Side-chain changes in an antibody Fv modelled against a DUF2218 domain-containing protein

The site on this DUF2218 domain-containing protein from Actinomycetes posed a problem of mixed charge. Acidic loops lay near basic helical residues, with small nonpolar patches among them, so a binder had to meet both charges without burying either unpaired. All structures and binding effects described here were model predictions, and experiments might show otherwise.

Target sequence: MTVLTSRADVPTEAPARYAKQLLSHLGRRTTWTTDGDTSSAEIAGGTGRVAVGDGVLTLVAEASDAETLGRVQHVLGSHLERFGQRSELTVTWTGDVAPGPTPPARGEHRRPAEHG

Starting Fv: VH: EVQLQESGPSLVKPSQTLSLTCSVTGDSLTRYLWSWIRKFPGNKLEYMGYIFDPDRANYHPSLKSRISITRDTSKNQYYLQLNSVTTEDTATYYCASAGQKVWGAGTTVTVSS VL: DIVLTQSPATLSVTPGDSVSLSCRASQSVNKNLHWYQQKSHESPRLLIKYASTLMSGIPSRFSGSGSGTDFTLSINSVETEDFGMYFCQQKYSDPLTFGGGTKLEIK

In silico complex, binder last:
Amino acid sequence: MTVLTSRADVPTEAPARYAKQLLSHLGRRTTWTTDGDTSSAEIAGGTGRVAVGDGVLTLVAEASDAETLGRVQHVLGSHLERFGQRSELTVTWTGDVAPGPTPPARGEHRRPAEHG
Amino acid sequence: EVQLQESGPSLVKPSQTLSLTCSVTGDSLTRYLWSWIRKFPGNKLEYMGYIFDPDRANYHPSLKSRISITRDTSKNQYYLQLNSVTTEDTATYYCASAGQKVWGAGTTVTVSS
Amino acid sequence: DIVLTQSPATLSVTPGDSVSLSCRASQSVNKNLHWYQQKSHESPRLLIKYASTLMSGIPSRFSGSGSGTDFTLSINSVETEDFGMYFCQQKYSDPLTFGGGTKLEIK
């Protein structure tokens, strides 16, 4: 079975604040397991990971197929961008272990309700 | 080991542009964020802003109309420009790595006629 | 803007004394409060991140505590190398802000 993986390193001077917001908000629908500075949970049928670094918040999305990977990316990315809107946080995903299929269509679009 | 070093003029006249360079060794400017911080006479510190990939910057609101932080990744240097300076911009200017783990030695800039 | 108030402004002690430095935030920063030391003619050095996490290479006589609005940096048995300025910084809300500092000086 192939596991697709995508990563986003989000520069921010407040990584712990945004991690706490993300875990708290999404924790209403899933259980986070935290080991040190890294937290993991089932997200949208795949796995999401959130890691607090120095001046950076790292998001990892993992899934068995591209459609599920796109949903994990969207859930993690869109919520973080909303929480960091004042600081103009932008989540950019890279596939450091998923060079294969064309990126999921959902990962290419902004949410319809938010422009600019 | 990451090292940062500021360079630039020590004296700038009022209304001119202050321009400083931070030279970085031991890490790439494309990783994470890189900041400018200044310390005024009287020991007040101010976080001025930072730059991150791909050439995006975030600035302290009070400076936003006259500050610019840029970089040259081929030289592994990033820059501070502060326009229309007054004597109140007299300070020691530091560059710093992500999380302020590593600071440059600082450079003192006096704004005076 | 979140204002950080440090007290006392100056603390005069003899080496061997134990001291506590206060930082009070104008609103909660949870644990997003960090401590720096700056000795004369040097740049700041990060001592403690997230209220209580001691940075690598910092002597164990330094410790930090607090959450929300009230934070303390403690130095157990001050050494001569500890004299200088101490600053707190919040990384909870933009703009990031520093306290006004506490000067630790020899009595």

The prefixes H: and L: mark the binder's heavy and light chains, each numbered sequentially rather than by an antibody scheme; unprefixed residues belong to the target. Initially, the target's loop residue Glu13 made hydrogen bonds with H:Tyr47 and H:Gln100 and a salt bridge with L:Lys91, while Asp54 paired with H:Lys101 and L:Lys49. A script chose the mutations. Each candidate was compared with the parent, the best design so far, and its mutations were carried forward only if it became the new parent.

With arginine in place of H:Ser35, tyrosine in place of H:Asn58 and glutamine in place of L:Ser93, the binder was predicted to bind far worse. The original residues, in CDR-H1, CDR-H2 and CDR-L3, had only grazed Glu13, Ser87 and Arg17, respectively. The candidate could not be placed reliably, leaving no contacts to interpret, although arginine may have been too large for the already enclosed surroundings of Glu13.

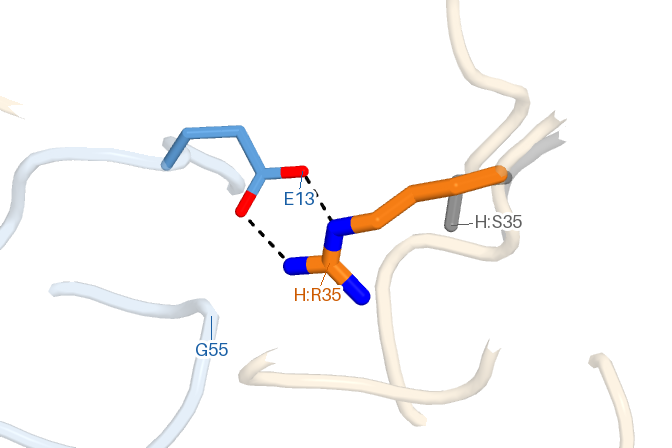
Arginine in place of H:Ser35 near Glu13 and Gly55, with the old side chain gray, the new one orange and target residues blue. These views use one predicted model apiece and draw its polar contacts as dashes; only those that persist from model to model count as bonds in the text.

Once aspartate was introduced in place of H:Ala98 and glycine in place of L:Asp94, predicted binding became much weaker. No dependable complex emerged. The CDR-H3 alanine had lain at the edge of Asp54 and Gly55, where another carboxylate might be repelled, and glycine in CDR-L3 could not reproduce the aspartate's hydrogen bond to Ser87.

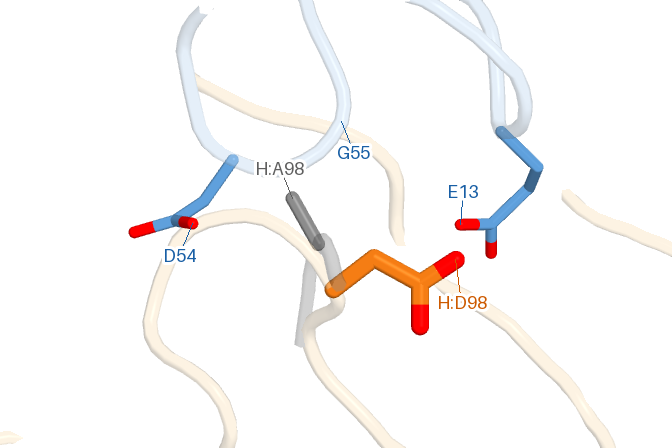
Aspartate in place of H:Ala98, overlaid on the parent's pose near Glu13, Asp54 and Gly55.

Alanine in place of H:Gly99, with arginine in place of L:Asn30, made the modelled binding far worse. The pose was uncertain. The CDR-H3 glycine had skirted Glu13, Asp54 and Gly55, perhaps leaving no room for a methyl group, while arginine in CDR-L1 would have brought positive charge near the helical Lys20.

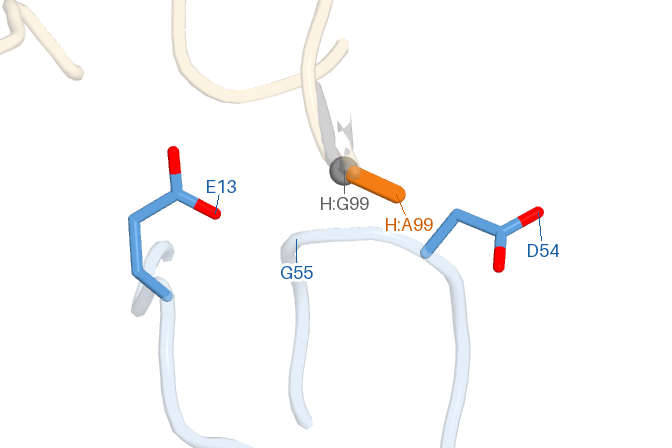
Alanine in place of H:Gly99, overlaid on the parent's pose near Glu13, Asp54 and Gly55.

The candidate carrying phenylalanine in place of H:Leu33, threonine in place of L:Asn30 and phenylalanine in place of L:Tyr50 was expected to bind far less tightly than the parent. Its position on the target was unresolved. The CDR-H1 leucine had nestled against Pro11, Thr12, Glu13 and Gly55, a niche that a rigid ring might overfill. The light-chain changes near Lys20 and Ala16 could also have contributed.

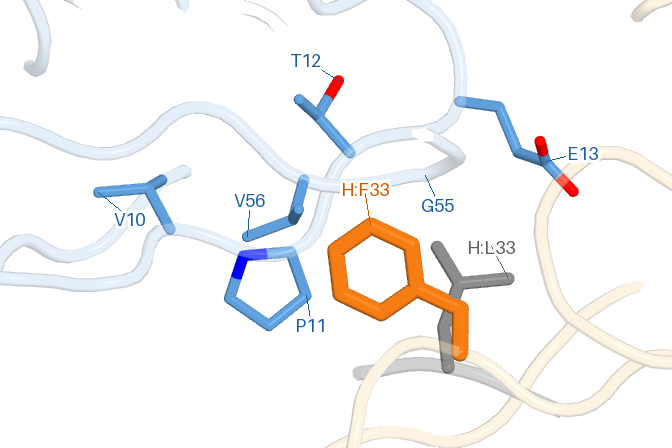
Phenylalanine in place of H:Leu33, overlaid on the parent's pose near Pro11, Thr12, Glu13 and Gly55.

With arginine in place of H:Asn58 and phenylalanine in place of L:Asn32, the binder was predicted to bind better. Where asparagine had hardly reached Ser87, the longer arginine hydrogen-bonded to the backbone of Ser87 and Glu88 and formed a salt bridge with Glu88. The CDR-L1 phenylalanine turned a marginal contact into packing against the helix at Ala16 and Arg17. H:Tyr32 also gained contact with Asp9, while H:Tyr50 lost its packing on Glu13. Either mutation could have supplied the benefit, and this candidate became the parent.

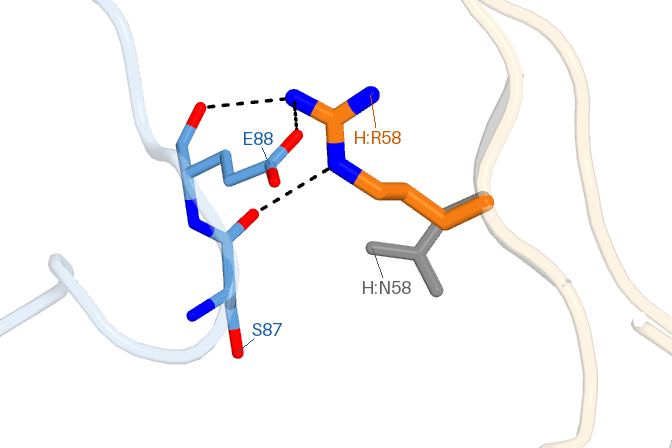
Arginine in place of H:Asn58 beside Ser87 and Glu88.

Once valine stood in place of H:Arg56, leucine in place of L:Asn30 and proline in place of L:Lys91, the design became a much weaker binder in the model. It found no convincing orientation. Valine could not replace the CDR-H2 arginine's hydrogen bond to Thr90, nor proline the CDR-L3 lysine's salt bridge. Leaving the enclosed Glu13 without that countercharge was plausibly costly.

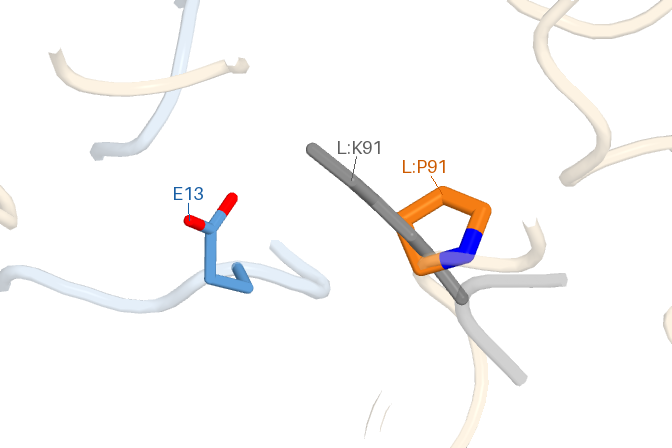
Proline in place of L:Lys91, overlaid on the parent's pose near Glu13.

Methionine in place of L:Phe32, phenylalanine in place of L:Tyr50 and leucine in place of L:Tyr92 made predicted binding far worse. All three original rings had rested on the helix, at Ala16, Arg17 or both, and L:Tyr92 had also made a backbone hydrogen bond to Arg17. Remodelling this whole face at once may have spoiled its fit, but without a trustworthy pose no single mutation could be blamed.

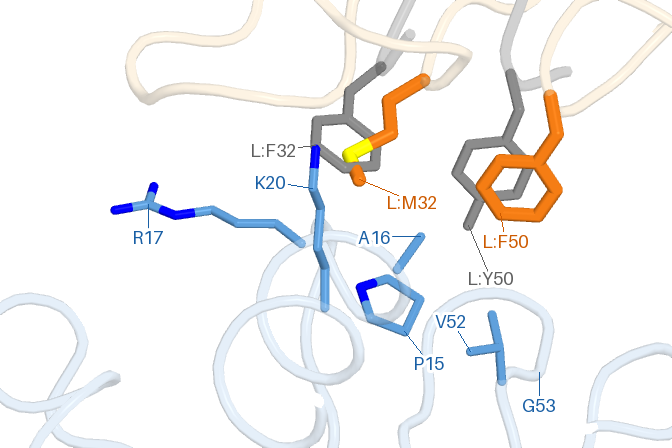
Methionine in place of L:Phe32 and phenylalanine in place of L:Tyr50, near Ala16, Arg17 and Lys20.

The candidate with proline in place of H:Tyr32, asparagine in place of H:Arg58 and threonine in place of H:Lys101 was expected to bind less tightly than the parent. Proline in CDR-H1 kept contact with Val56 but exchanged Asp9 for Pro11. Asparagine lost the salt bridge to Glu88, and the CDR-H3 threonine touched Asp54 without balancing its charge. New hydrogen bonds from H:Arg56 and H:Gly99 apparently did not compensate.

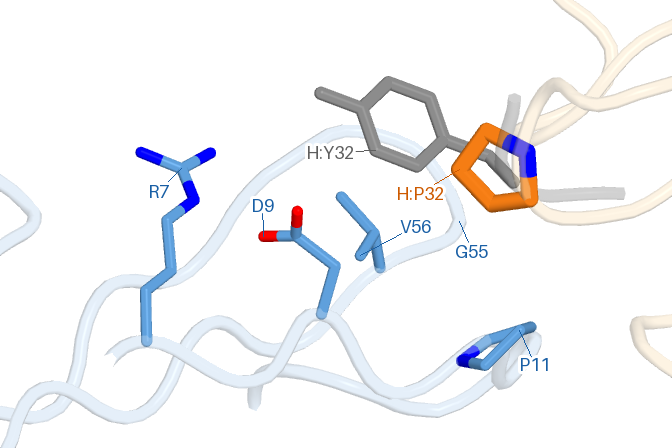
Proline in place of H:Tyr32 near Asp9, Pro11 and Val56.

With proline in place of H:Ala98 and methionine in place of L:Phe32, the modelled binder bound better. The contacts did not explain why. Proline remained marginal to Asp54 and Gly55, and methionine covered Ala16 and Arg17 as phenylalanine had. H:Tyr50 regained Glu13, but H:Arg58 and L:Asp94 lost hydrogen bonding and H:Lys101 lost packing. Proline may have steadied CDR-H3. This candidate became the parent.

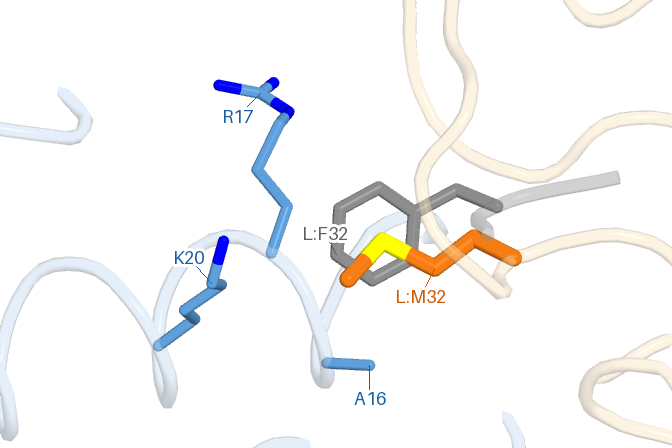
Methionine in place of L:Phe32 near Ala16, Arg17 and Lys20.

Once threonine was introduced in place of H:Ala57, phenylalanine in place of L:Met32 and arginine in place of L:Lys91, computed binding became much weaker. No reliable complex formed, and the cause was unclear. Phenylalanine had worked here before, and arginine preserved the charge facing Glu13. H:Ala57 had made no lasting target contact, so any harm from threonine might have come through the shape of CDR-H2.

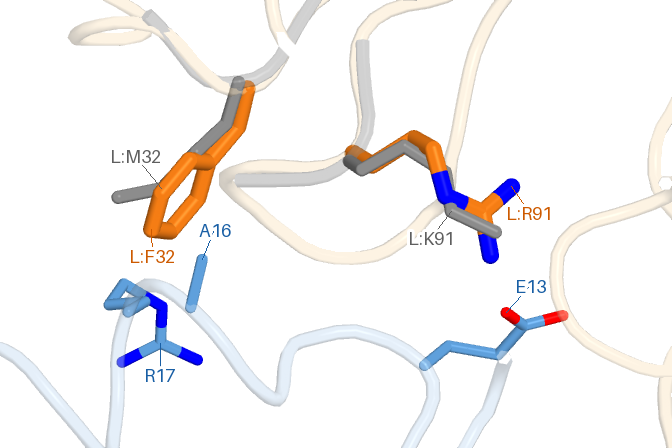
Phenylalanine in place of L:Met32 and arginine in place of L:Lys91, overlaid on the parent's pose near Glu13, Ala16 and Arg17.

Glutamate in place of H:Arg56, arginine in place of L:Lys91 and asparagine in place of L:Tyr92 made predicted binding far worse. In this parent H:Arg56 had bonded to Glu88 and Thr90; glutamate, possibly repelled by Glu88, held neither. The binder moved, so that L:Arg91 paired with Asp54 instead of Glu13 and the L:Asn92 backbone met Arg7 instead of Arg17. Packing on Pro11, Gly55 and Arg17 was also lost.

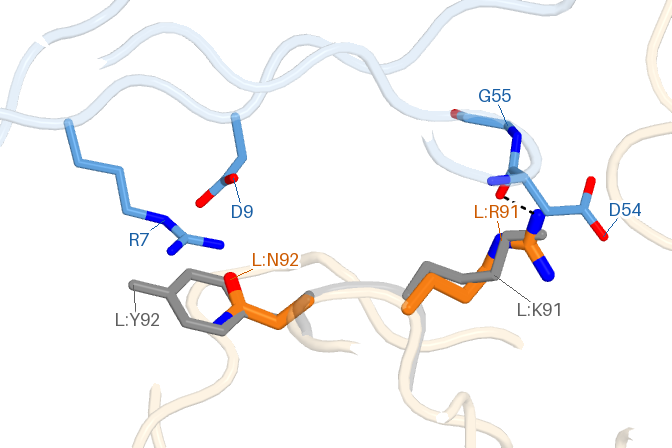
Arginine in place of L:Lys91 and asparagine in place of L:Tyr92 near Arg7 and Asp54, with the parent overlaid on the new pose.

The candidate bearing tyrosine in place of H:Phe52, leucine in place of H:Arg56 and isoleucine in place of H:Arg58 was expected to bind far less tightly. Its placement was uncertain. Tyrosine retained a ring for Pro11, but the aliphatic residues stripped CDR-H2 of both positive charges and of the side-chain donors suited to Ser87, Glu88 and Thr90, which seemed the likelier cause.

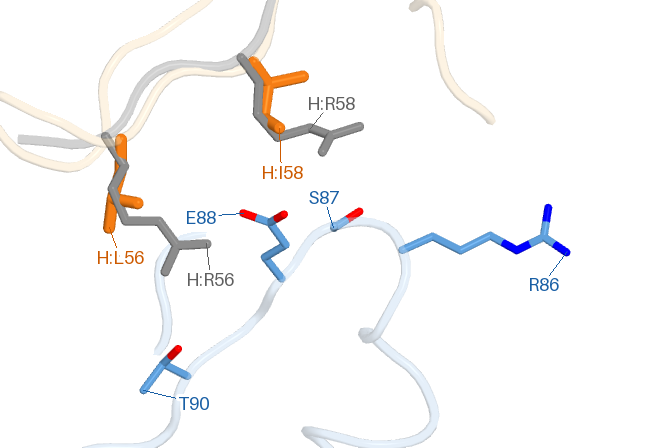
Isoleucine in place of H:Arg58 and leucine in place of H:Arg56, overlaid on the parent's pose near Ser87, Glu88 and Thr90.

With threonine in place of H:Tyr32, serine in place of L:Tyr50 and isoleucine in place of L:Tyr92, the binder was predicted to bind far worse. The pose changed. Threonine no longer reached the strand residues Asp9 and Val56, and serine in CDR-L2 left Ala16. Isoleucine preserved the Arg17 contacts, so the loss of the other two rings probably outweighed the gains elsewhere at Glu88, Asp54 and Glu13.

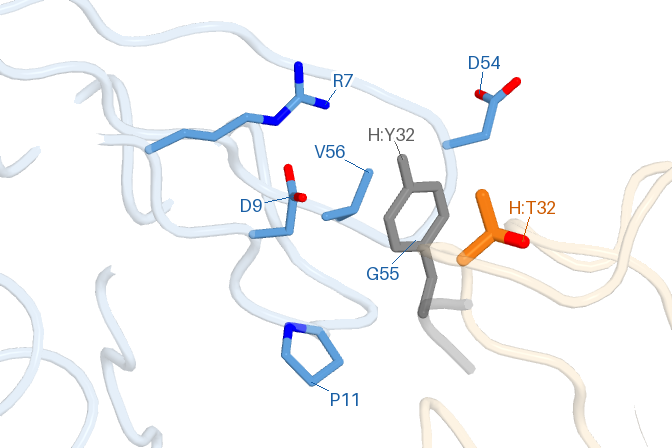
Threonine in place of H:Tyr32 near Asp9, Pro11 and Val56.

Once aspartate stood in place of L:Asn30 and phenylalanine in place of L:Met32, predicted binding was neither clearly tighter nor weaker. Aspartate converted a glancing contact with Lys20 into a salt bridge, and phenylalanine extended the helix packing to Lys20. An exposed ion pair may add little because it competes with water, or the mutations may have offset each other. The parent was retained.

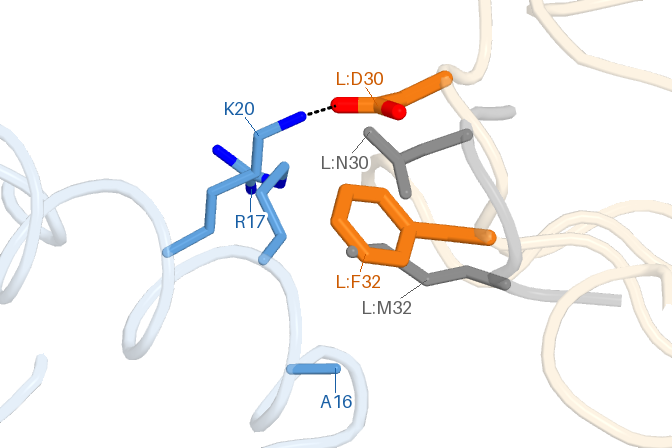
Phenylalanine in place of L:Met32 and aspartate in place of L:Asn30, near Ala16, Arg17 and Lys20.

Arginine in place of H:Gln100, with glutamine in place of L:Met32, made modelled binding far worse. No credible pose was obtained. Despite its complementary charge, arginine may have crowded Glu13, to which the CDR-H3 glutamine had hydrogen-bonded. The new light-chain glutamine also offered a polar amide to a patch that had favored nonpolar packing.

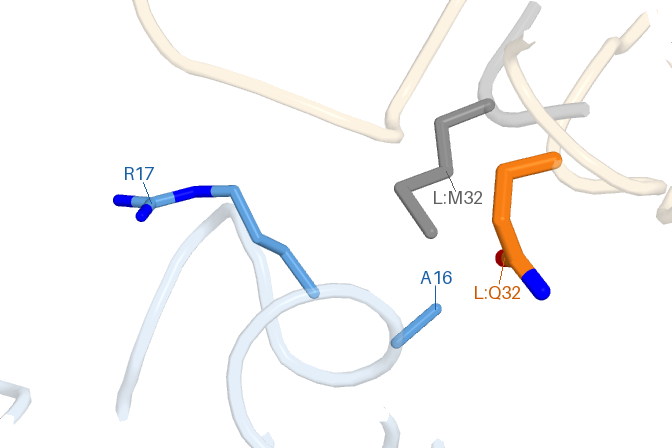
Glutamine in place of L:Met32 near Ala16 and Arg17.

The candidate with lysine in place of both H:Arg56 and H:Arg58, and glycine in place of L:Tyr50, was expected to bind less tightly. H:Lys58 took over the salt bridge to Glu88, but H:Lys56 made no persistent contact and glycine uncovered Ala16. Conserving charge was insufficient in this combination, perhaps because lysine offers fewer hydrogen-bonding directions than arginine, or because the tyrosine was missed.

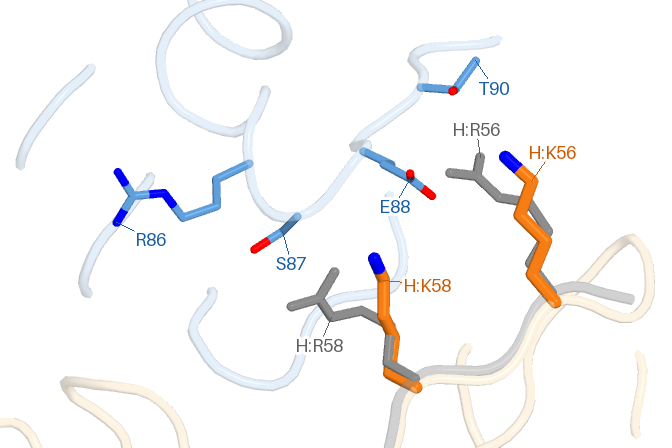
Lysine in place of H:Arg58 and H:Arg56, near Ser87, Glu88 and Thr90.

With serine in place of H:Gly99 and histidine in place of L:Tyr50, the binder was predicted to bind far worse. The model could not settle on a complex. As with alanine, a side chain at H:99 may have crowded Glu13, Asp54 and Gly55, although the smaller, more polar histidine could equally have covered Ala16 poorly.

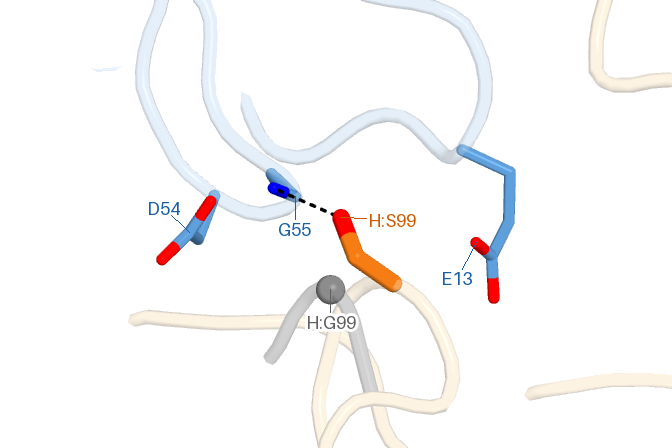
Serine in place of H:Gly99 near Glu13, Asp54 and Gly55.

Once tyrosine was introduced in place of H:Phe52, aspartate in place of L:Asn30 and arginine in place of L:Lys91, the design became a tighter binder in the model. In an adjusted pose, tyrosine still lay against Pro11, aspartate packed against and paired with Lys20, and L:Asp94 recovered its hydrogen bond to Ser87. Arginine kept the Glu13 salt bridge and added a hydrogen bond to that residue's backbone. Each mutation had appeared earlier without improvement, suggesting that its value depended on the accompanying changes. All three were kept.

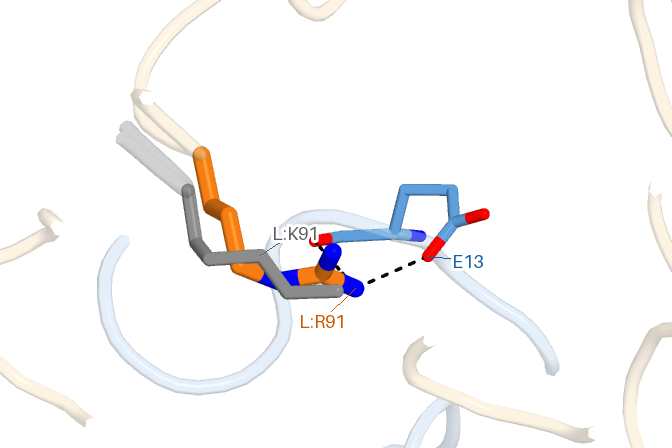
Arginine in place of L:Lys91 beside Glu13.

That candidate was the best overall, with a confidently modelled interface and far better predicted binding than the start. It carried H:Tyr52, H:Arg58, H:Pro98, L:Asp30, L:Met32 and L:Arg91.

Final Fv: VH: EVQLQESGPSLVKPSQTLSLTCSVTGDSLTRYLWSWIRKFPGNKLEYMGYIYDPDRARYHPSLKSRISITRDTSKNQYYLQLNSVTTEDTATYYCASPGQKVWGAGTTVTVSS VL: DIVLTQSPATLSVTPGDSVSLSCRASQSVDKMLHWYQQKSHESPRLLIKYASTLMSGIPSRFSGSGSGTDFTLSINSVETEDFGMYFCQQRYSDPLTFGGGTKLEIK

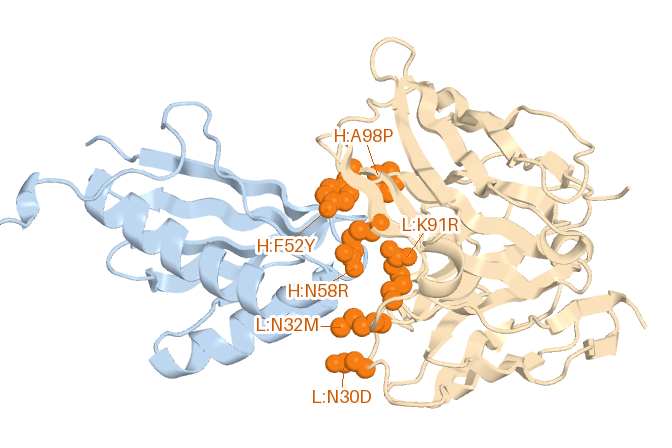
The final complex, with the target pale blue, the binder pale orange and side chains differing from the start as orange spheres.

The predictions favored a binder organized around Glu13, with hydrogen bonds from H:Tyr47 and H:Gln100, a positive side chain at L:91, and packing from H:Leu33, H:Tyr50 and L:Leu96. They favored lysines at H:101 and L:49 for Asp54, and arginine at H:58 for Glu88 and the adjacent backbone, with L:Asp94 meeting Ser87. The basic helix suited methionine or phenylalanine at L:32, tyrosines at L:50 and L:92, and aspartate at L:30 opposite Lys20. Aromatic rings at H:32 and H:52 covered Asp9, Val56 and Pro11.

The predictions disfavored acidic residues facing Asp54 or Glu88, added bulk at H:33, H:35, H:99 or H:100, and replacement of L:Tyr50 or H:Arg56, although the latter made no steady contact in the final complex. Because every candidate combined mutations, these preferences remained inferences rather than isolated effects.